# Side-chain replacements in a nanobody against a phage tail assembly protein

The site on this phage tail assembly protein from Enterobacterales posed a mixed chemical problem: its helices and loops placed hydrophobic side chains beside acidic and basic ones. A binder had to cover the nonpolar surface while offering partners to the polar groups it shielded from water. Every structure and binding outcome described here was computed, and none was measured.

Target sequence: MQFTETGTLAYGVQHNGVIHRDFEIRLQTVGDEIEVVAEVGSDIVDANFTVHLLARTLLRLGSIPAEEITPELLKDNLIYEDYTALLKAGRGAKKKLMDMKNGSETTDSTASSSASSDSLKPTSDA

Starting nanobody (VHH): QVQLVESGGGLVQPGGSLRLSCAASRSIEDVLIAGWYRQAPGKERESVASHFLFGSTAYADSVKGRFTISRDNAKNTVYLQMNSLKPEDTAVYYCTTKKYYDADFSWGQGTQVTVSS

Predicted starting complex, target first:
């Protein structure tokens, strides 16, 4: 089960001459932390641990192939305002999960993207 | 914003031990990264140890096997247990934390550790 949040970057990420702005981001897992720790070690500030997590949790960024959404792409192309937008979207995904645990559903303030797959279905604890 | 206050530094002989504490002004349960850095006079600040949200840890090679980072969410405190101290461990030690949703790290003011005969 995955909880996600969607949005649109203000500036976007350039990839092969095209600017990509639409995104979907999921919650991080224990596996994500393990893998990023292996990649960056103890130098969390200079290696930008959070950007490595973003690269793993971005399910979609425009039409960029998933395997090409890398920490390097984000480090080179993600403008500060867009970086904070992705962090905020991660909070939105966590809020959806917390609302599900409390038996309430979050009113989705984000316009739904058409063409999204609906194959994932959240489970209610209530 | 999180305020961090370090304590537990001091003067210790080589081979001795110290336990540093970093008290946070707010809950650290959702802190993505908690860490200790150190800076000796005339040198650049360097990482020492990091503790991550799901319990992973990482250490600088120079301290592996001697230092242990931990955190106690109930007490909003990050610890650094330092054993088998050496003169080259002499530095100001800084605590840092970052929540996933914050753009920047929070830093303490530091606590002095001096390892000398």
């Amino acid at each position: 089960m995955q909880f996600t949040e969607t949005g649109t970057l203000a500036y976007g990420v350039q990839h092969n001459g095209v600017i990509h702005r639409d995104f979907e981001i999921r919650l991080q897992t224990v596996g994500d932390e393990i893998e990023v720790v292996a990649e960056v070690g103890s130098d969390i500030v200079d290696a930008n641990f959070t950007v490595h997590l973003l690269a793993r949790t971005l399910l979609r960024l425009g039409s960029i192939p998933a395997e090409e959404i890398t920490p390097e792409l984000l480090k080179d192309n993600l403008i500060y305002e867009d970086y904070t937008a992705l962090l905020k979207a991660g909070r939105g995904a966590k809020k959806k999960l917390m609302d599900m645990k409390n038996g309430s559903e979050t009113t989705d303030s984000t316009a739904s993207s058409s063409a999204s797959s609906d194959s994932l279905k959240p489970t209610s604890d209530a | 914003q999180v305020q961090l206050v370090e304590s537990g530094g001091g003067l210790v002989q080589p081979g001795g031990s110290l336990r540093l504490s970093c008290a946070a002004s707010r809950s650290i349960e959702d802190v993505l990264i908690a860490g200790w850095y150190r800076q000796a006079p005339g040198k650049e600040r360097e990482s020492v140890a990091s503790h991550f949200l799901f319990g992973s840890t990482a250490y600088a090679d120079s301290v592996k096997g001697r230092f242990t980072i931990s955190r106690d969410n109930a007490k909003n405190t990050v610890y650094l247990q330092m054993n088998s101290l050496k003169p080259e461990d002499t530095a100001v030690y800084y605590c840092t934390t970052k929540k996933y949703y914050d753009a920047d790290f929070s830093w303490g003011q530091g606590t002095q550790v001096t390892v000398s005969s």

Residues were numbered sequentially along each chain, without an antibody numbering scheme. Initially, the nanobody's CDR1 loop lay against target Ile44, Phe49 and Leu53, CDR2 surrounded target Glu33, and CDR3 reached target residues from Ile44 to Lys94. Each candidate was made from and compared with the current lead, the best design up to that point.

## Phe54Lys + Tyr101Met

Phe54Lys + Tyr101Met was predicted to diminish binding sharply. In CDR2, Phe54 had covered target Gln28, Thr29, Val30 and Glu33, while Tyr101 in CDR3 had met target Gly90, Arg91 and Lys94. The candidate could not be placed reliably, and the loss of either ring might have been responsible.

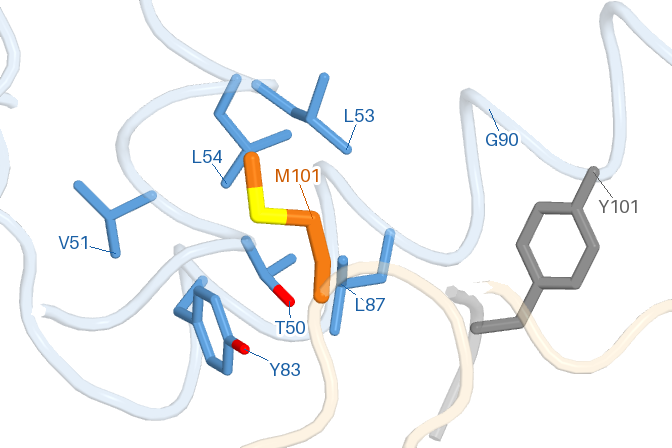
Tyr101Met on the earlier pose near target Leu53, Leu87 and Gly90, with the old side chain gray, the new one orange and target residues blue. Each close-up shows one of several predicted models, with close polar atoms joined by dashes; a bond that most other predictions lack is treated as absent in the text.

## Phe54Ile

Phe54Ile gave a far poorer predicted binder, with no dependable pose. Isoleucine preserved hydrophobicity, so the target surface around Gln28 and Val30 probably suited a flat ring better than a branched aliphatic group.

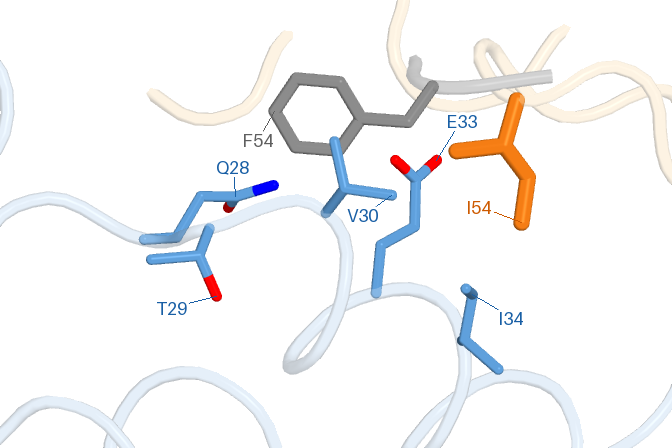
Phe54Ile beside target Gln28, Thr29, Val30 and Glu33.

## Phe52Lys

With Phe52Lys, predicted affinity fell steeply. This CDR2 ring had rested against target Glu33, Val37, Ile44 and Phe49. No credible complex emerged, perhaps because burying a charge in that largely nonpolar patch cost more than pairing with Glu33 could repay.

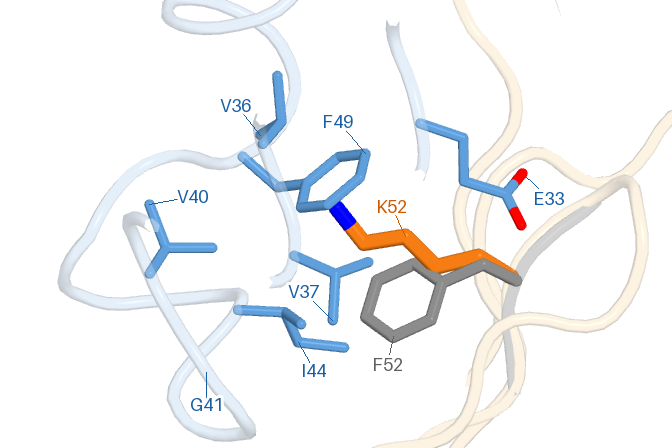
Phe52Lys on the earlier pose, among target Glu33, Val37, Ile44 and Phe49.

## Phe54Tyr + Ser56Arg

Phe54Tyr + Ser56Arg was predicted to be severely damaging. Ser56 in CDR2 had hydrogen-bonded to target Glu33 through both backbone and side chain. Arginine offered a complementary charge, yet the binding geometry became uncertain. Its bulk or the new hydroxyl at position 54 may have disturbed the loop's fit.

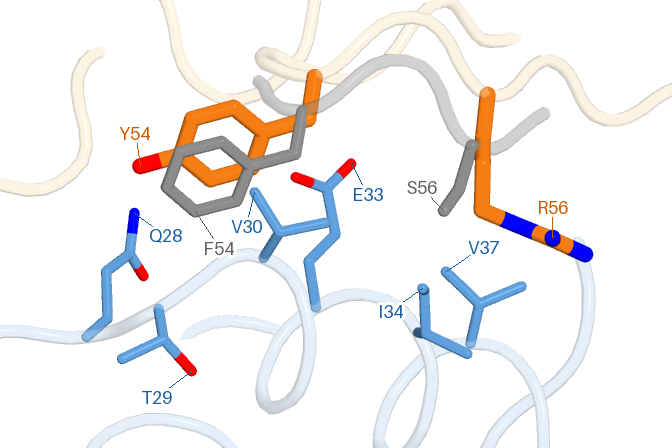
Phe54Tyr + Ser56Arg near target Gln28, Val30, Glu33 and Val37.

## Ile33Phe + Ala103Tyr

The modelled interaction became much weaker with Ile33Phe + Ala103Tyr. Ile33 in CDR1 had contacted target Ile44 and Phe49, and Ala103 in CDR3 had touched target Tyr80. Both replacements added bulk, making crowding plausible, although there was no trustworthy structure to confirm it.

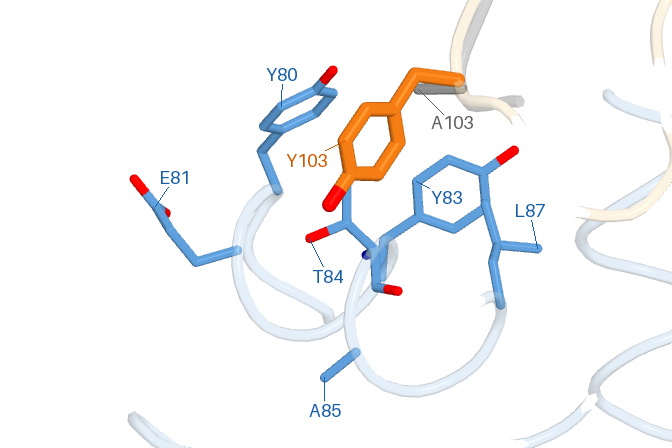
Ala103Tyr on the earlier pose, near target Tyr80, Thr84 and Leu87.

## Phe52Tyr + Lys98Arg

Phe52Tyr + Lys98Arg was predicted to boost binding, and this candidate became the current lead. Tyr52 kept the ring's contacts with target Glu33, Val37 and Phe49 but left Ile44. In CDR3, Arg98 retained the hydrogen bond to target Thr50 and added a salt bridge to target Asp46.

The pose shifted: binder Asp30 paired with target Lys94, while framework Tyr37 lost its hydrogen bond to the backbone of target Val45. Better charge pairing may have helped, but neither replacement was tested alone.

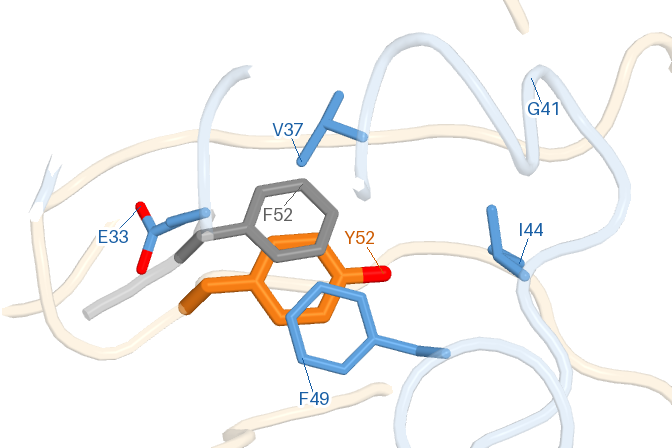
Phe52Tyr among target Glu33, Val37, Ile44 and Phe49.

## Ile33Asp

Ile33Asp lowered predicted affinity greatly. In the current lead, Ile33 lay against target Asp46 and Phe49. The candidate had no reliable placement, plausibly because aspartate removed nonpolar contact and brought like charges together.

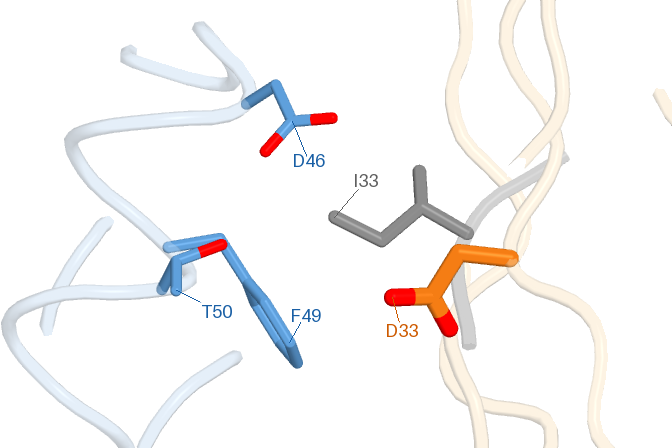
Ile33Asp on the earlier pose, beside target Asp46, Phe49 and Thr50.

## Asp30Ser + Ala58Leu

Asp30Ser + Ala58Leu produced a much poorer predicted binder. Serine removed the CDR1 charge that had paired with target Lys94, and leucine enlarged a CDR2 residue that had only grazed target Gly41 and Ile44. The pose was unresolved, and the two effects could not be separated.

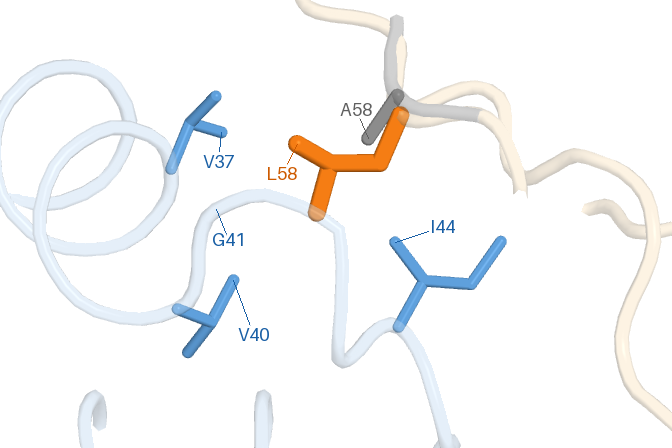
Ala58Leu on the earlier pose, near target Val37, Gly41 and Ile44.

## Ser56Thr

The modelled interaction got weaker with Ser56Thr. Threonine kept serine's hydrogen bonds and close contact with target Glu33, so the contacts did not explain the decline.

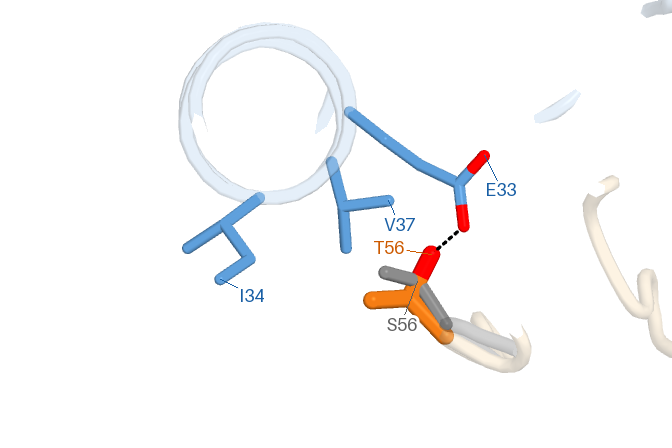
Ser56Thr near target Glu33, Ile34 and Val37, with the old binder laid onto the new pose.

## Ala58Tyr + Phe105Ala

Ala58Tyr + Phe105Ala was predicted to be highly damaging. It introduced a large ring near target Gly41 and Ile44 and removed the CDR3 ring that had leaned on target Asp46. No convincing complex was obtained, and either crowding or lost contact could have contributed.

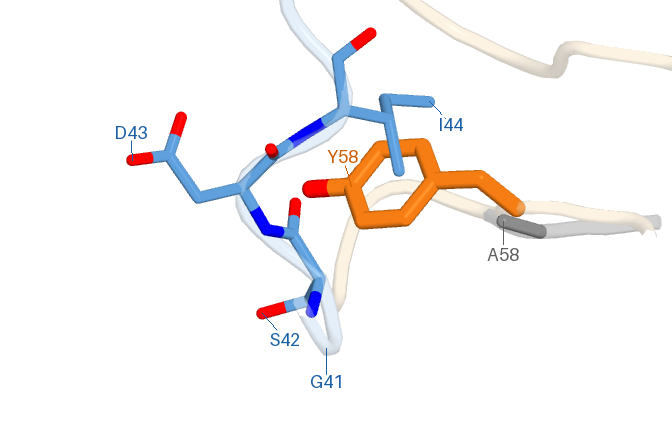
Ala58Tyr on the earlier pose, beside target Gly41, Ser42, Asp43 and Ile44.

## Leu53Ile + Ala58Ser

Predicted affinity dropped markedly with Leu53Ile + Ala58Ser. In CDR2, the backbone of binder Leu53 had hydrogen-bonded to target Glu33, whereas Ile53 merely brushed target Gln28 and Glu33. Ser58 reached target Ser42, but binder Ser56 lost its side-chain bond to Glu33. The loosened hold on this glutamate probably outweighed the new contacts.

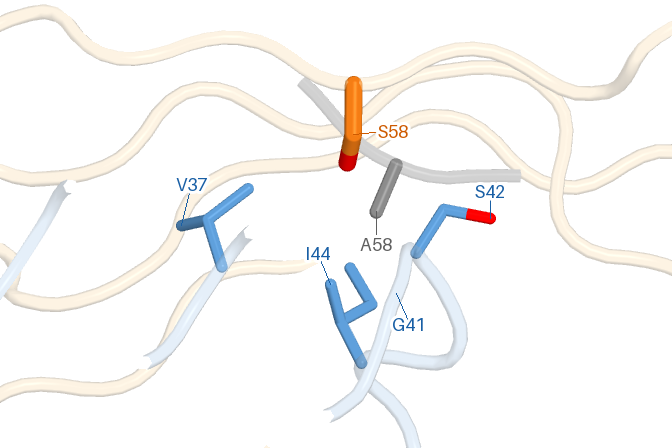
Ala58Ser near target Val37, Gly41, Ser42 and Ile44.

## Phe54Trp

Phe54Trp was predicted to diminish binding substantially, and it left the pose in doubt. Aromaticity alone was therefore not enough against target Gln28, Thr29 and Val30. Together with the earlier replacements here, this suggested a fit specific to phenylalanine's size and shape.

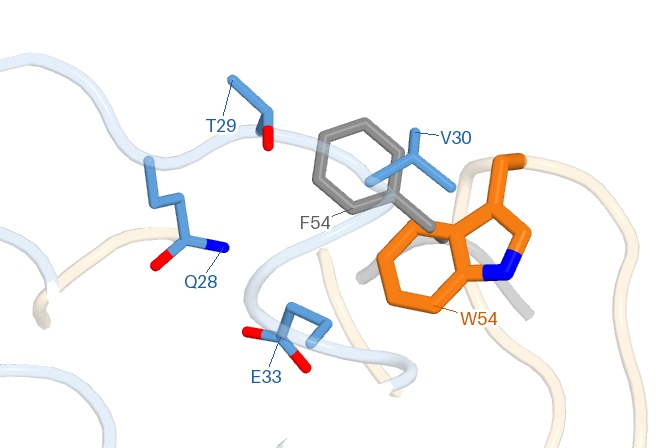
Phe54Trp beside target Gln28, Thr29, Val30 and Glu33.

## Ala103Pro + Phe105Lys

Ala103Pro + Phe105Lys yielded a better predicted binder, and both replacements were carried forward. Pro103 kept alanine's contacts with target Tyr80 and Thr84 and added Leu87, which binder Tyr100 also reached. Lys105 stayed against target Asp46, while the salt bridge from binder Asp30 to target Lys94 disappeared. Proline may have stiffened CDR3, and lysine may have suited its acidic neighbour, but their shares of the gain were unknown.

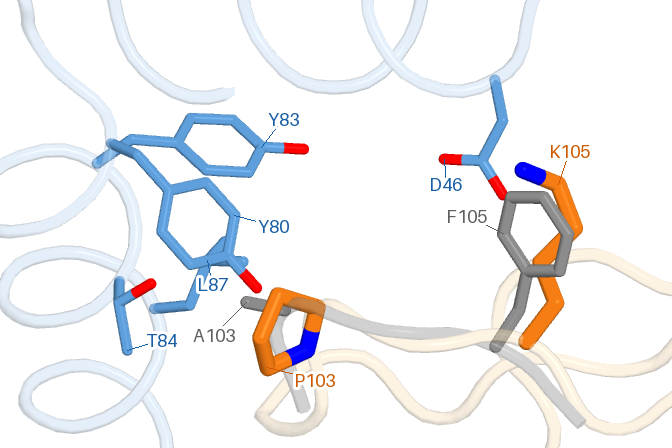
Ala103Pro + Phe105Lys with target Asp46, Tyr80, Thr84 and Leu87.

## Tyr52Leu + Gly55Arg

Tyr52Leu + Gly55Arg made the modelled interaction far weaker. Leucine removed the ring facing target Val37 and Phe49, and arginine replaced a CDR2 glycine whose backbone had bonded to target Glu33. Glycine permits backbone angles that other residues disfavor, so loop distortion was one possibility, though no reliable structure supported it.

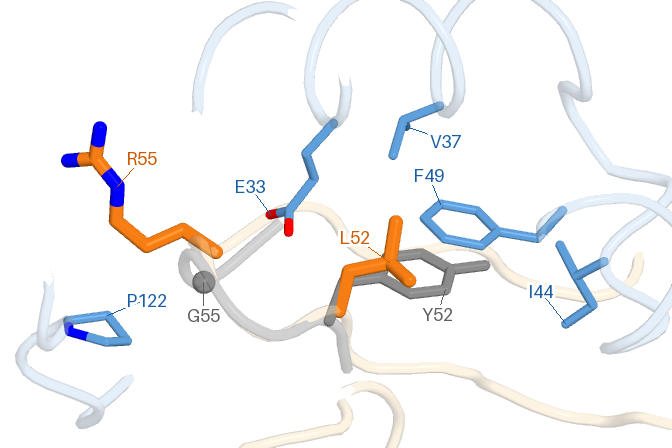
Tyr52Leu + Gly55Arg on the earlier pose, near target Glu33, Val37 and Phe49.

## Tyr101Phe

After Tyr101Phe, predicted affinity fell sharply, and the nanobody's position was uncertain. Only a hydroxyl had been removed. Its apparent importance was not explained by Tyr101's contact in the current lead, which was simple packing against target Arg91.

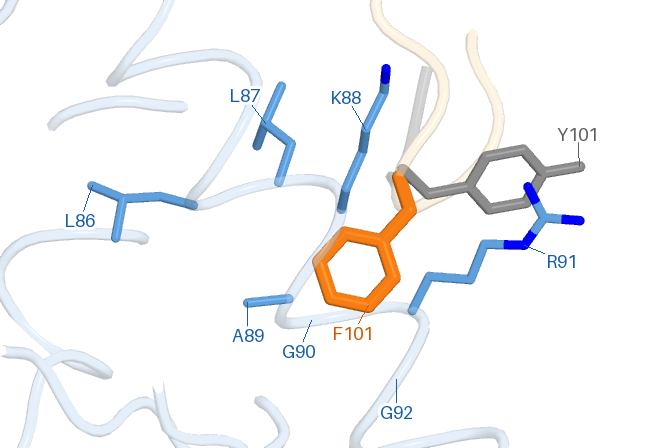
Tyr101Phe on the earlier pose, near target Leu87, Gly90 and Arg91.

## Leu32Gln

Leu32Gln was predicted to be advantageous and was kept in the current lead. This CDR1 position exchanged nonpolar contacts with target Phe49 and Leu53 for a hydrogen bond to target Gln28. Binder Tyr100 moved from target Leu53, Leu87 and Gly90 to Gln28 and Lys94, while binder Tyr101 took up contact with target Leu53. The benefit may have come from the amide's polar pairing, the CDR3 rearrangement or both.

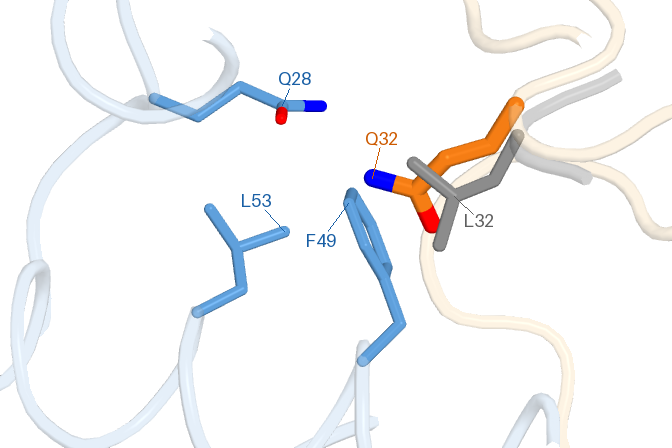
Leu32Gln with target Gln28, Phe49 and Leu53.

## Ala58Thr

Ala58Thr gave a far poorer predicted binder. Threonine pressed against target Val37 and Ile44, where alanine had only skimmed Gly41 and Ile44. However, framework Asp61 lost contact with target Ser42, and binder Tyr100 left target Gln28 and Lys94. Extra bulk here seemed to unsettle the wider interface, consistent with every candidate that enlarged this position.

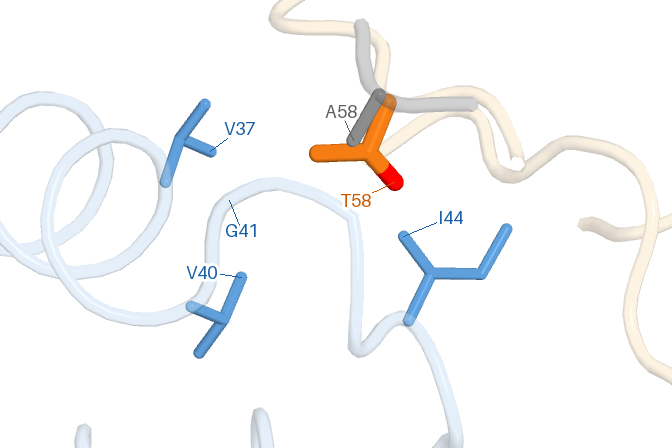
Ala58Thr among target Val37, Val40, Gly41 and Ile44.

## Arg98Ala

Arg98Ala was predicted to diminish binding greatly. Arginine had hydrogen-bonded to target Thr50, whereas alanine touched target Ile44 in a shifted pose. Binder Gln32 lost its bond to target Gln28, and binder Ile33 left target Asp46 and Phe49. A long polar side chain at position 98 thus appeared to help orient the nanobody.

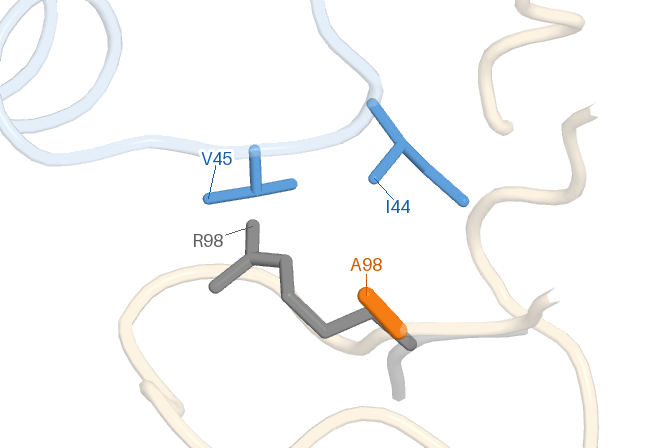
Arg98Ala near target Ile44 and Val45, with the old binder laid onto the new pose.

## Leu32Gln + Phe52Tyr + Lys98Arg + Ala103Pro + Phe105Lys

The best design overall carried these five replacements. It was a far better predicted binder than the starting nanobody, with a confidently modelled interface.

Final sequence: QVQLVESGGGLVQPGGSLRLSCAASRSIEDVQIAGWYRQAPGKERESVASHYLFGSTAYADSVKGRFTISRDNAKNTVYLQMNSLKPEDTAVYYCTTRKYYDPDKSWGQGTQVTVSS

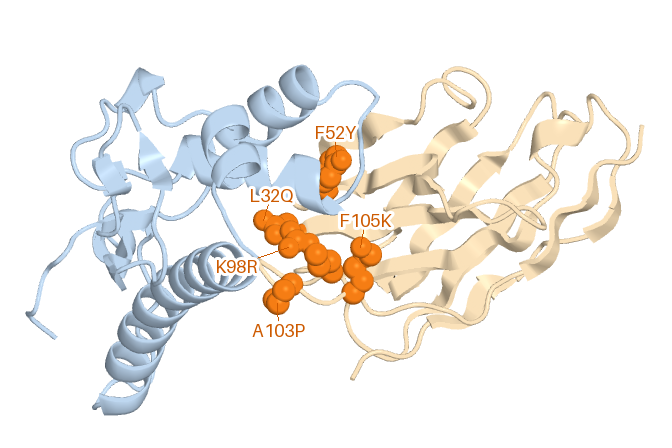
The final complex, with the target pale blue, the binder pale orange and side chains that differ from the start as orange spheres.

## What the predictions favored

The predictions favored a CDR2 that held target Glu33 through the backbone of binder residues 53 to 56 and the Ser56 hydroxyl. They preferred phenylalanine at position 54, an aromatic ring at 52 against target Val37 and Phe49, and a small alanine at 58.

Around target Asp46 and Thr50, the favored binder combined nonpolar Ile33 with basic residues at 98 and 105. In the final model, Arg98 bonded to Thr50, while Lys105 formed a salt bridge and framework Tyr37 a hydrogen bond with Asp46. Binder Gln32 and Tyr100 supplied hydrogen bonds to target Gln28, and Pro103 met target Leu87. Binder Tyr101 lay among target Leu53, Leu54 and Leu87 and hydrogen-bonded to Thr57.

Single replacements argued against lysine at binder position 52, aspartate at 33, isoleucine or tryptophan at 54, threonine at 56 or 58, alanine at 98 and phenylalanine at 101. Even conservative changes at these positions could carry a large predicted cost.